A binder at this site on a probable deoxyuridine 5'-triphosphate nucleotidohydrolase has to complement a surface made largely of loops, where exposed backbone groups lie among lysines, arginines and a few nonpolar side chains. Covering such polar groups strips them of water, a cost that hydrogen bonds, ion pairs and close packing must repay. Structures and outcomes here are all computed predictions, with nothing measured in a laboratory.

Target sequence: MSFFVQKLSEKATIPTKGSANSAGYDLYAAAECIVPRRGKVLVDTDLAIAVPEGTYGRVAPRSGLASKHSIDTGAGVIDADYRGHVRVLLFNYSDVDFPIKVGDRIAQLILERIVNPPVILVESLEATVRGANGFGSTGV

Starting minibinder, 63 residues: RTTYEILDDGSDEEIIEYFSGNLAALKNQVEEEYDREELIEHFGEEKYKEIAAKVLKIVKKYQ

Structure prediction before any mutation:
């Protein structure tokens, strides 16, 4: 299983993993910009990626930016066959402009395993022990 | 190697290469508020100060 990364400019920083048990890879800004107060911006990484087969890339927020500065990510689904420029959509829910500089860690990328089974229409679903009951029920 | 491993044990050249030659990305590891807090939480304040001094010396030398 391999994760391939291409730099599209010299300003790109290859994704990094803070510790061995980190869920995601840190993504870095390759351009200076501002996330306007109550607004949004697409931030360049100057990267293209190839996520492993059977996974997709999920762009997730940095917890500190979210908790301290109200910075969240939007969209952020990177399909396994996407080879375009990876950009990070940031929202700013605060009343203060948030400056971004080249080299800032702006988000994380999580590689998540997925399945793609066919969709099958049924008239009704089979009942389960859980059903609509709480716990401890074996009825129906 | 991970970021914490390279900052602890890396040579100047290894650290710079790890951050793709981006000295701003390297500097931010020790100066940006949240990044600094993560390092202090992981290494403790004493070791963080050693790492920060090393990083800032590298940034100054190669900028």
């Amino acid at each position: 299983m391999s994760f391939f990364v291409q730099k599209l400019s010299e300003k790109a920083t290859i994704p990094t993993k803070g510790s061995a048990n980190s869920a995601g890879y840190d993504l870095y800004a390759a351009a200076e910009c501002i996330v306007p107060r109550r607004g949004k911006v697409l931030v360049d990484t100057d990267l293209a990626i190839a996520v492993p087969e059977g996974t997709y890339g999920r762009v997730a927020p940095r917890s500190g930016l979210a908790s301290k500065h109200s910075i969240d990510t939007g969209a952020g689904v990177i399909d396994a066959d996407y080879r375009g420029h990876v950009r990070v959509l940031l929202f700013n829910y605060s009343d203060v402009d948030f400056p971004i500089k080249v080299g800032d860690r702006i988000a994380q990328l999580i590689l998540e395993r997925i399945v793609n089974p066919p969709v099958i229409l049924v008239e009704s679903l089979e009942a389960t022990v859980r059903g609509a009951n709480g716990f401890g029920s074996t009825g129906v | 190697r991970t970021t914490y491993e390279i900052l602890d044990d890396g040579s100047d050249e290894e650290i710079i290469e790890y951050f793709s030659g981006n000295l701003a990305a390297l500097k931010n590891q020790v100066e940006e508020e949240y990044d600094r807090e993560e390092l202090i939480e992981h290494f403790g304040e004493e070791k963080y100060k050693e790492i920060a001094a090393k990083v800032l010396k590298i940034v100054k030398k190669y900028q």

All mutations are in the binder, and target residues are identified as such. Each design is made from, and compared with, the best design so far.

T3→L + Y34→E + D35→N is predicted to weaken binding. In the starting design, T3 in helix 1 forms a backbone hydrogen bond with target K17. In helix 4, Y34 lies against target R62 and G64 and hydrogen-bonds to target S63 and G64, while D35 pairs with target R62 and R105. The mutant cannot be placed reliably, so its contacts offer no explanation, and the starting design is retained.

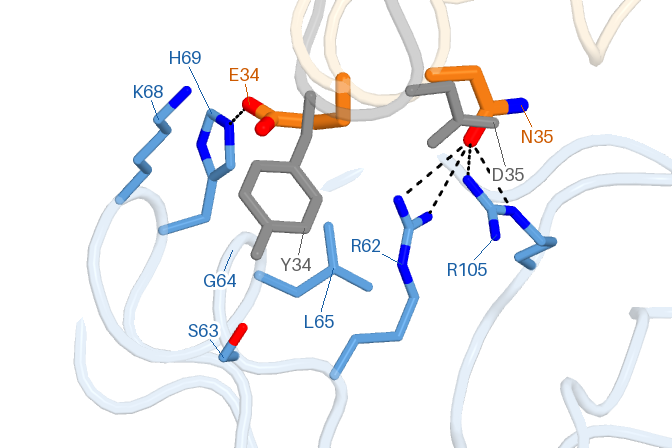
Y34→E + D35→N near target R62, S63, G64 and R105, with old side chains in gray, new ones in orange and target residues in blue. Only one of the repeated predictions is pictured each time, with dashes for its possible hydrogen bonds; the text follows the consensus of the predictions, so the two can differ.

With Y18→H + Q29→M, predicted affinity increases. Histidine in helix 2 rests on target T16, as tyrosine does. In helix 3, Q29 only grazes target Y28 and R105, whereas methionine packs against that arginine, plausibly using its nonpolar stem. Binder N28 gains a hydrogen bond to the target V102 backbone, and binder E33 loses its salt bridge to target K68. Both mutations are carried forward.

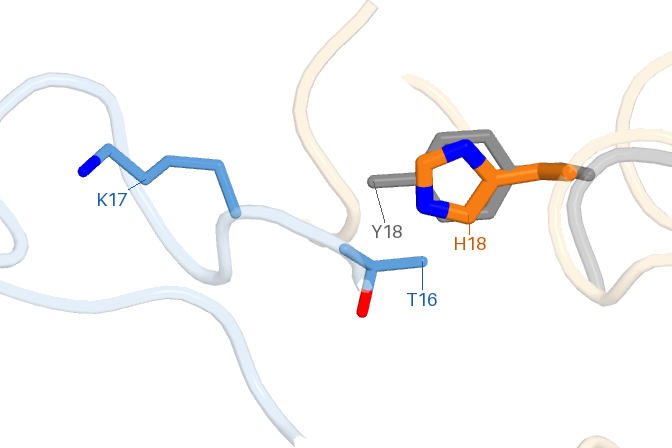
Y18→H beside target T16 and K17.

T2→D + Y34→D + D35→N is predicted to boost binding. Loop residue 2 stays against target K17 and S19 and adds a hydrogen bond to the target A20 backbone. Y34, which now lies against target L65, K68 and H69, gives way to an aspartate that pairs with the lysine and keeps a hydrogen bond to the histidine. N35 holds target R62 and R105 through hydrogen bonds in place of salt bridges. Binder E32 loses both a salt bridge to target K101 and a like-charge approach to target D104. The new acids may suit this basic surface, although no single mutation is isolated. All three are kept.

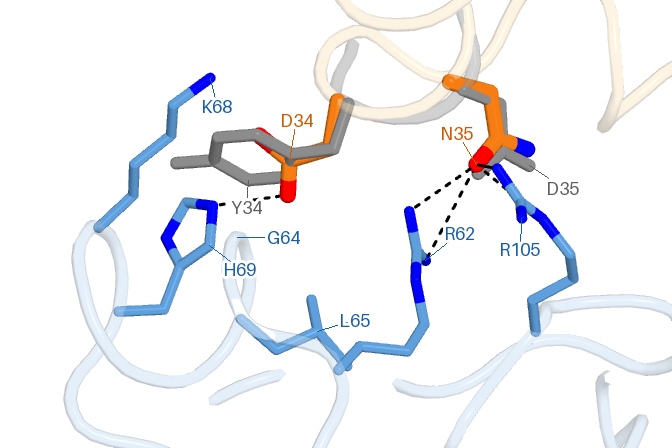
Y34→D + D35→N with target R62, K68, H69 and R105.

M29→R + N35→G leaves predicted affinity about the same. Arginine preserves the packing on target R105 but brings like charges together, and glycine gives up the hydrogen bonds to target R62 and R105. New salt bridges may compensate, from binder E32 to both arginines and from binder D34 to target R62. Neither mutation is adopted.

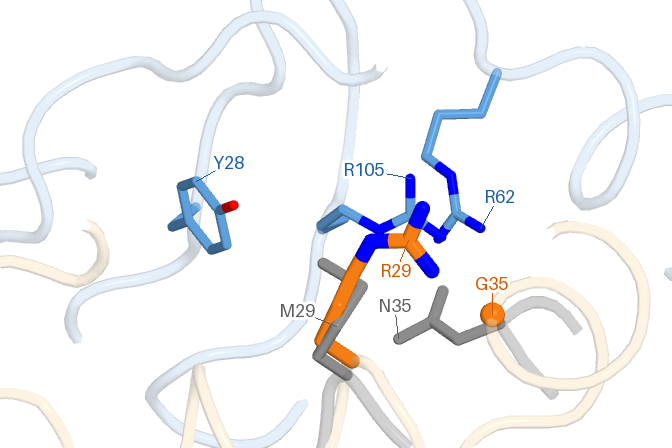
M29→R + N35→G near target Y28, R62 and R105.

For D2→L + Y4→T + S20→D, the predicted effect is strongly negative. Beforehand, binder D2 and Y4 hydrogen-bond to the backbone of target A20 and G18, respectively, and loop residue S20 to that of target I14. Leucine lacks a polar side chain, and aspartate cannot donate a hydrogen bond as serine can, but without a dependable model of the complex these remain possible causes only.

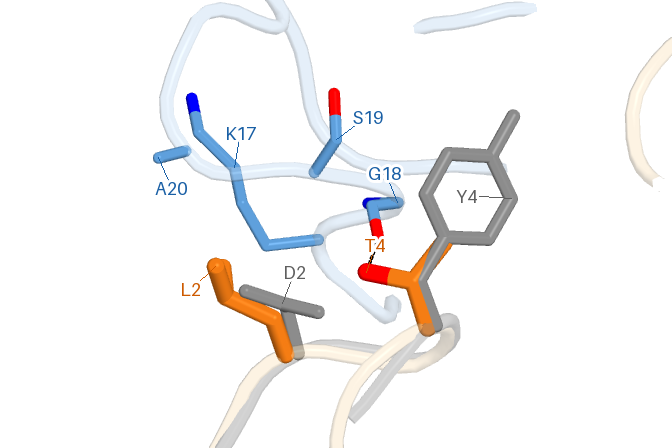
D2→L + Y4→T along target K17, G18, S19 and A20.

A25→M + E37→R underperforms in silico by a wide margin. The methyl group of A25 in helix 3 sits against target Y28 and G103, and E37 in helix 4 pairs with target K68. No clear binding mode emerges for the mutant. Crowding at the first position and charge repulsion at the second are both plausible.

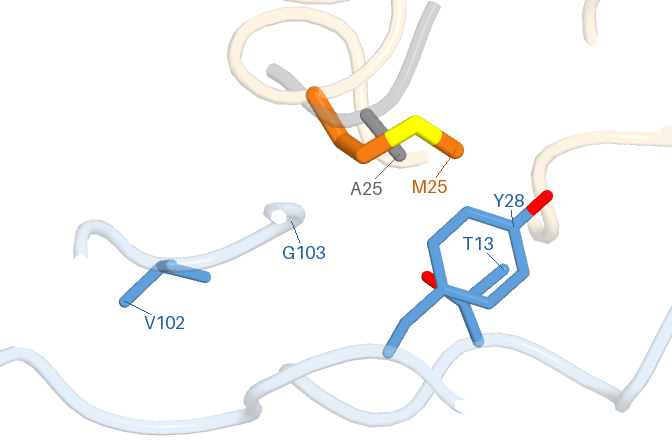
A25→M among target T13, Y28, V102 and G103.

F19→V is predicted to diminish binding. The phenylalanine in helix 2 packs against target Y28, while valine makes only glancing contact with target T13 and Y28. Binder M29 gains contact with that tyrosine, but binder T3 loses a backbone hydrogen bond to target G18. Valine is probably too short to replace the aromatic ring, and F19 stays.

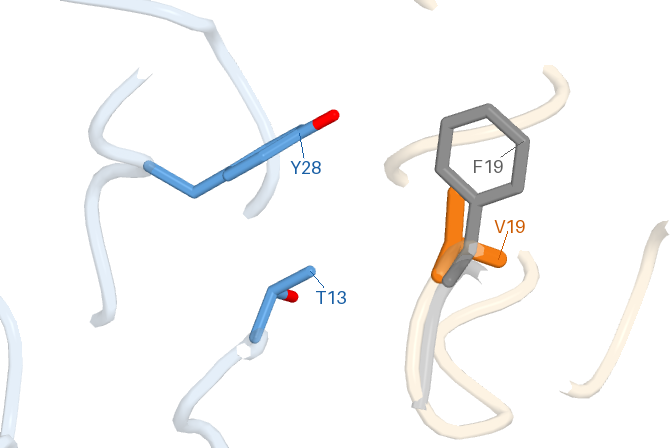
F19→V beside target T13 and Y28.

With D2→R + H18→R + E32→R, predicted affinity decreases sharply. The original D2 lies along target K17 to A20, H18 rests on target T16, and loop residue E32 scarcely reaches target R62. The mutant's placement is too uncertain to describe, though adding bulky cations opposite an already basic surface could well cause repulsion.

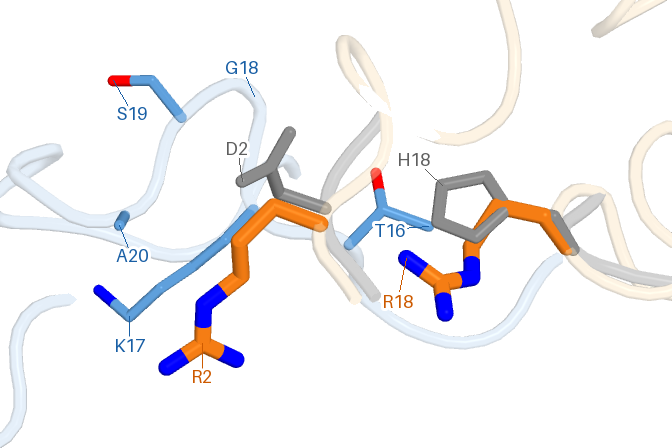
D2→R + H18→R along the target loop from T16 to A20.

D2→Y + N22→Y is predicted to weaken binding greatly. Y2 still lies against target K17, S19 and A20, but without aspartate's hydrogen bond. Loop residue N22 hydrogen-bonds to target T13 and the target A12 backbone, whereas Y22 packs against target V102. Binder T3 and Y4 also lose some packing. Taken together, the rings appear to be poor substitutes for short polar side chains.

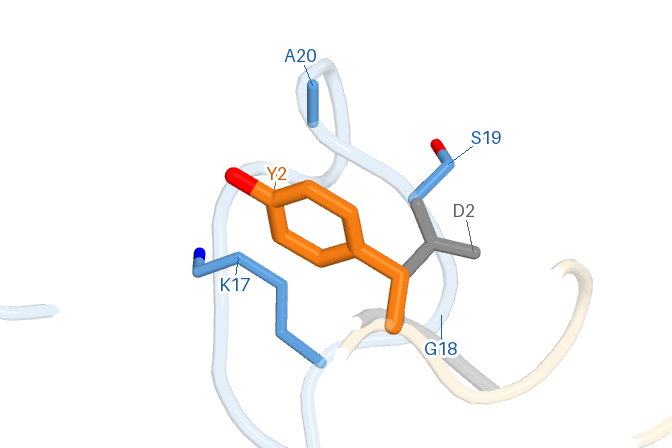
D2→Y with target K17, G18, S19 and A20.

A25→Y + N35→Y has a large negative predicted effect. Y25 keeps contact with target Y28, leaves target G103 and hydrogen-bonds to target R105. Y35 also engages that arginine, but drops the bond to target R62. Meanwhile binder F19 separates from target Y28, and binder N28 from target V102 and G103, suggesting that the added bulk displaces neighbouring contacts.

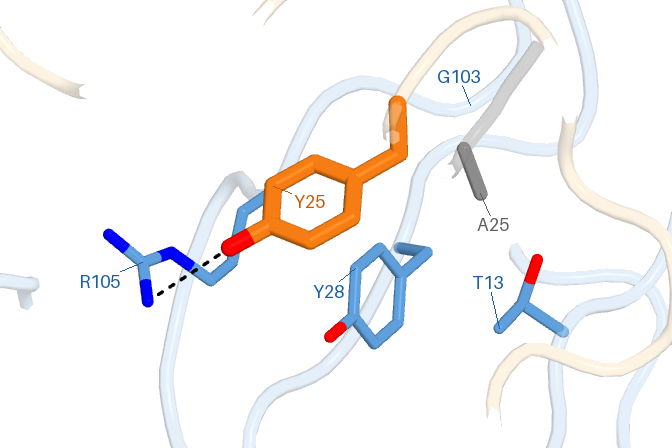
A25→Y among target T13, Y28, G103 and R105.

E32→N outperforms the best design so far in silico. Glutamate makes only marginal contact with target R62, whereas asparagine hydrogen-bonds to target D104. A neutral amide can donate to a carboxylate that another acid would repel, which probably explains the gain. Binder A25 also picks up contact with target T13, and binder D34 with target L65. N32 is carried forward.

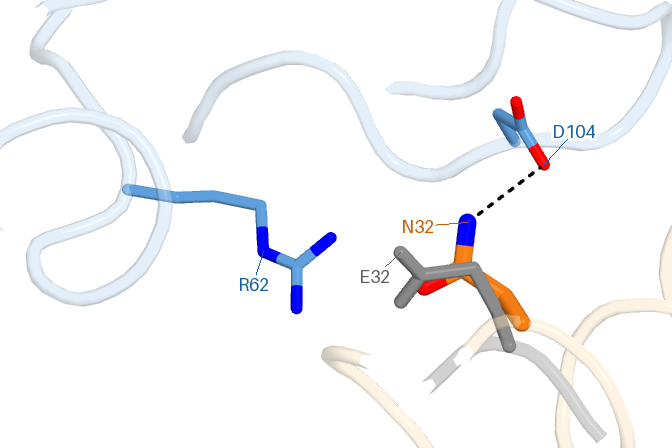
E32→N near target R62 and D104.

M29→Q + D34→F is predicted to diminish binding substantially. Glutamine exchanges methionine's packing on target R105 for a hydrogen bond. D34, which at this stage touches target L65 and hydrogen-bonds to target H69, becomes a ring lying against target L65, H69 and F98. Either the lost methionine packing or the lost aspartate bond and charge could be responsible.

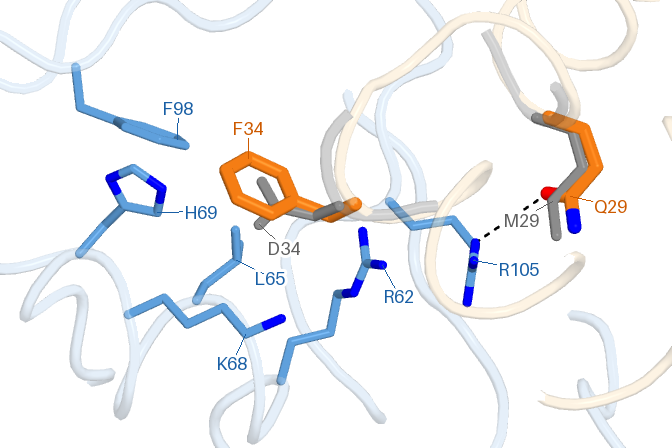
M29→Q + D34→F with target L65, H69, F98 and R105.

On the reversion H18→Y, predicted affinity decreases. Both rings rest on target T16, and tyrosine even adds a hydrogen bond to the target K17 backbone, so the contacts do not explain the result. The single mutation nevertheless isolates a computed preference for histidine, which is retained.

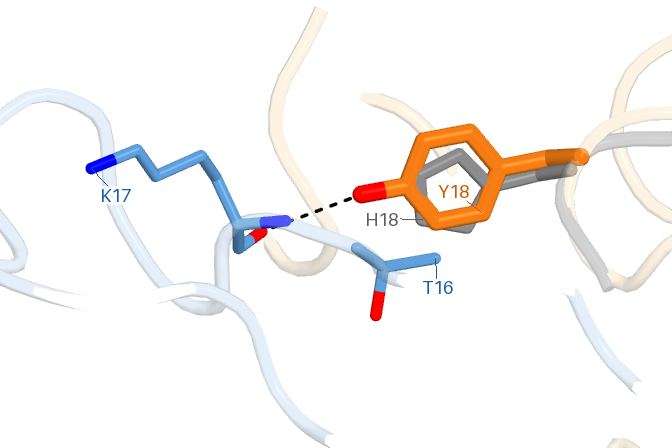
H18→Y beside target T16 and K17.

For A25→L, the predicted effect is strongly negative. Alanine fits among target T13, Y28 and G103, and the leucine variant yields no trustworthy bound structure. Since the designs with methionine and tyrosine here also fare much worse, the likely reason is that this spot has little room beyond a methyl group.

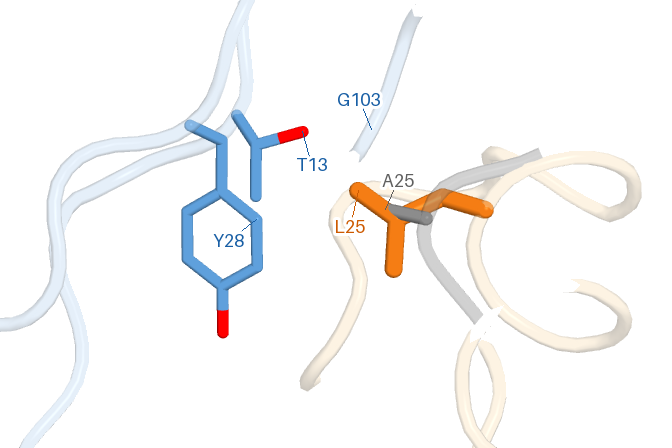
A25→L among target T13, Y28 and G103.

H18→N + A24→L + D34→N markedly underperforms in silico. The mutations remove the ring that rests on target T16, enlarge a helix 3 residue that just brushes target V102 and G103, and neutralize the aspartate bonded to target H69. The resulting arrangement is uncertain, and the loss cannot be assigned to any one change.

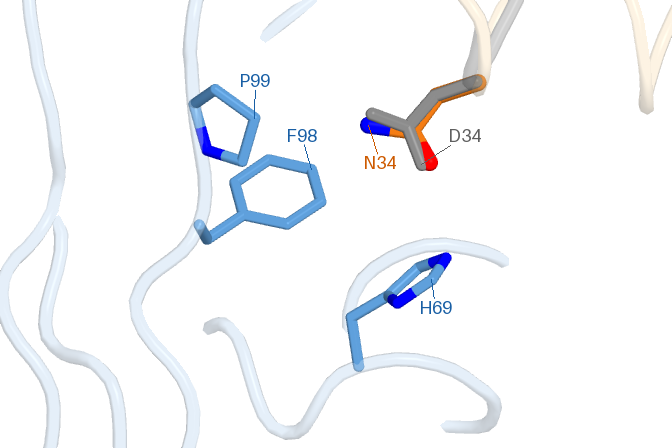
D34→N near target H69, F98 and P99, with the old binder laid onto the new pose.

With D2→S + Y4→F + S20→G, predicted affinity decreases steeply. S2 no longer reaches target G18 or A20, while F4 keeps tyrosine's backbone bond and packing. Glycine at position 20 gives up serine's contacts with target T13 and I14, bonding through its backbone to target K7 instead. Binder N35 also loses its bond to target R62. The contacts point to positions 2 and 20 more than to 4, but only by inference.

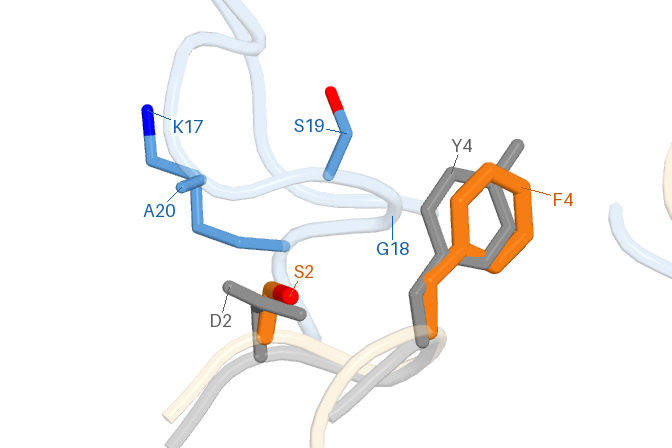
D2→S + Y4→F along target K17, G18, S19 and A20.

T3→Y + Y4→N + F19→L is predicted to weaken binding severely. Y3 keeps the backbone pairing with target K17 and reaches target R105, but neither position 3 nor 4 still pairs backbone to backbone with target G18. N4 hydrogen-bonds to that glycine without reproducing tyrosine's packing. L19 touches target T13 as well as Y28, while binder H18 leaves target T16. A poorer fit of helix 1 along the target loop may contribute, and the mutations are discarded.

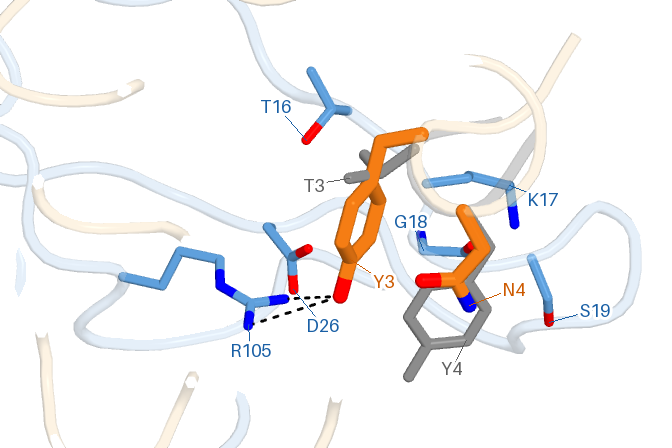
T3→Y + Y4→N near target K17, G18, S19 and R105.

The best design overall carries T2→D + Y18→H + Q29→M + E32→N + Y34→D + D35→N. It far outperforms the starting design in silico, and its interface is predicted with confidence.

Final sequence: RDTYEILDDGSDEEIIEHFSGNLAALKNMVENEDNREELIEHFGEEKYKEIAAKVLKIVKKYQ

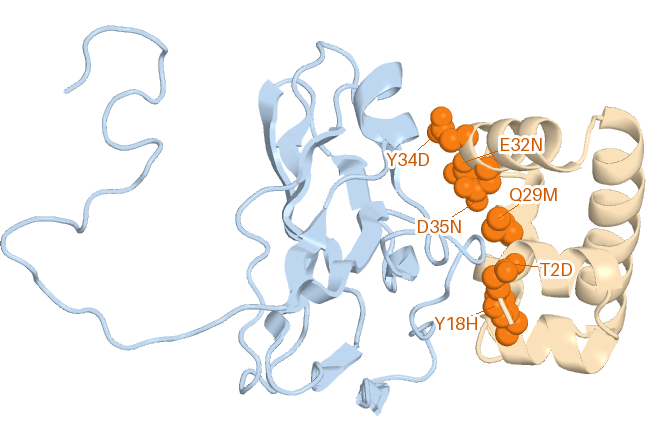
The whole final complex, with the target in pale blue, the binder in pale orange and side chains that differ from the start as orange spheres.

The predictions favor a binder that follows the target's exposed loop backbone closely. Binder D2 hydrogen-bonds to target A20, while T3 and Y4 pair their backbones with the target K17–G18 segment. Short polar side chains, S20 and N22, serve target K11, T13 and I14. Support for these residues comes from combined mutations, so their individual importance is uncertain.

Single mutations give firmer guidance in the middle of the interface. The predictions favor histidine over tyrosine at binder position 18 against target T16, phenylalanine over valine at 19 against target Y28, a small alanine at 25, and a neutral amide over glutamate at 32 beside target D104. Nearby, binder N28 hydrogen-bonds to target V102 and D104, and M29 supplies flexible nonpolar packing on target R105.

On helix 4, the favored face is acidic and polar: D34 meets target H69, E37 pairs with target K68, and N35 and E38 engage target R62 and R105. Bulk at position 25 is the clearest thing to avoid. Less directly, the predictions also disfavor replacing acids with arginines opposite this basic surface, and exchanging short hydrogen-bonding side chains at binder positions 2, 22, 34 and 35 for large rings, even when those rings make new contacts.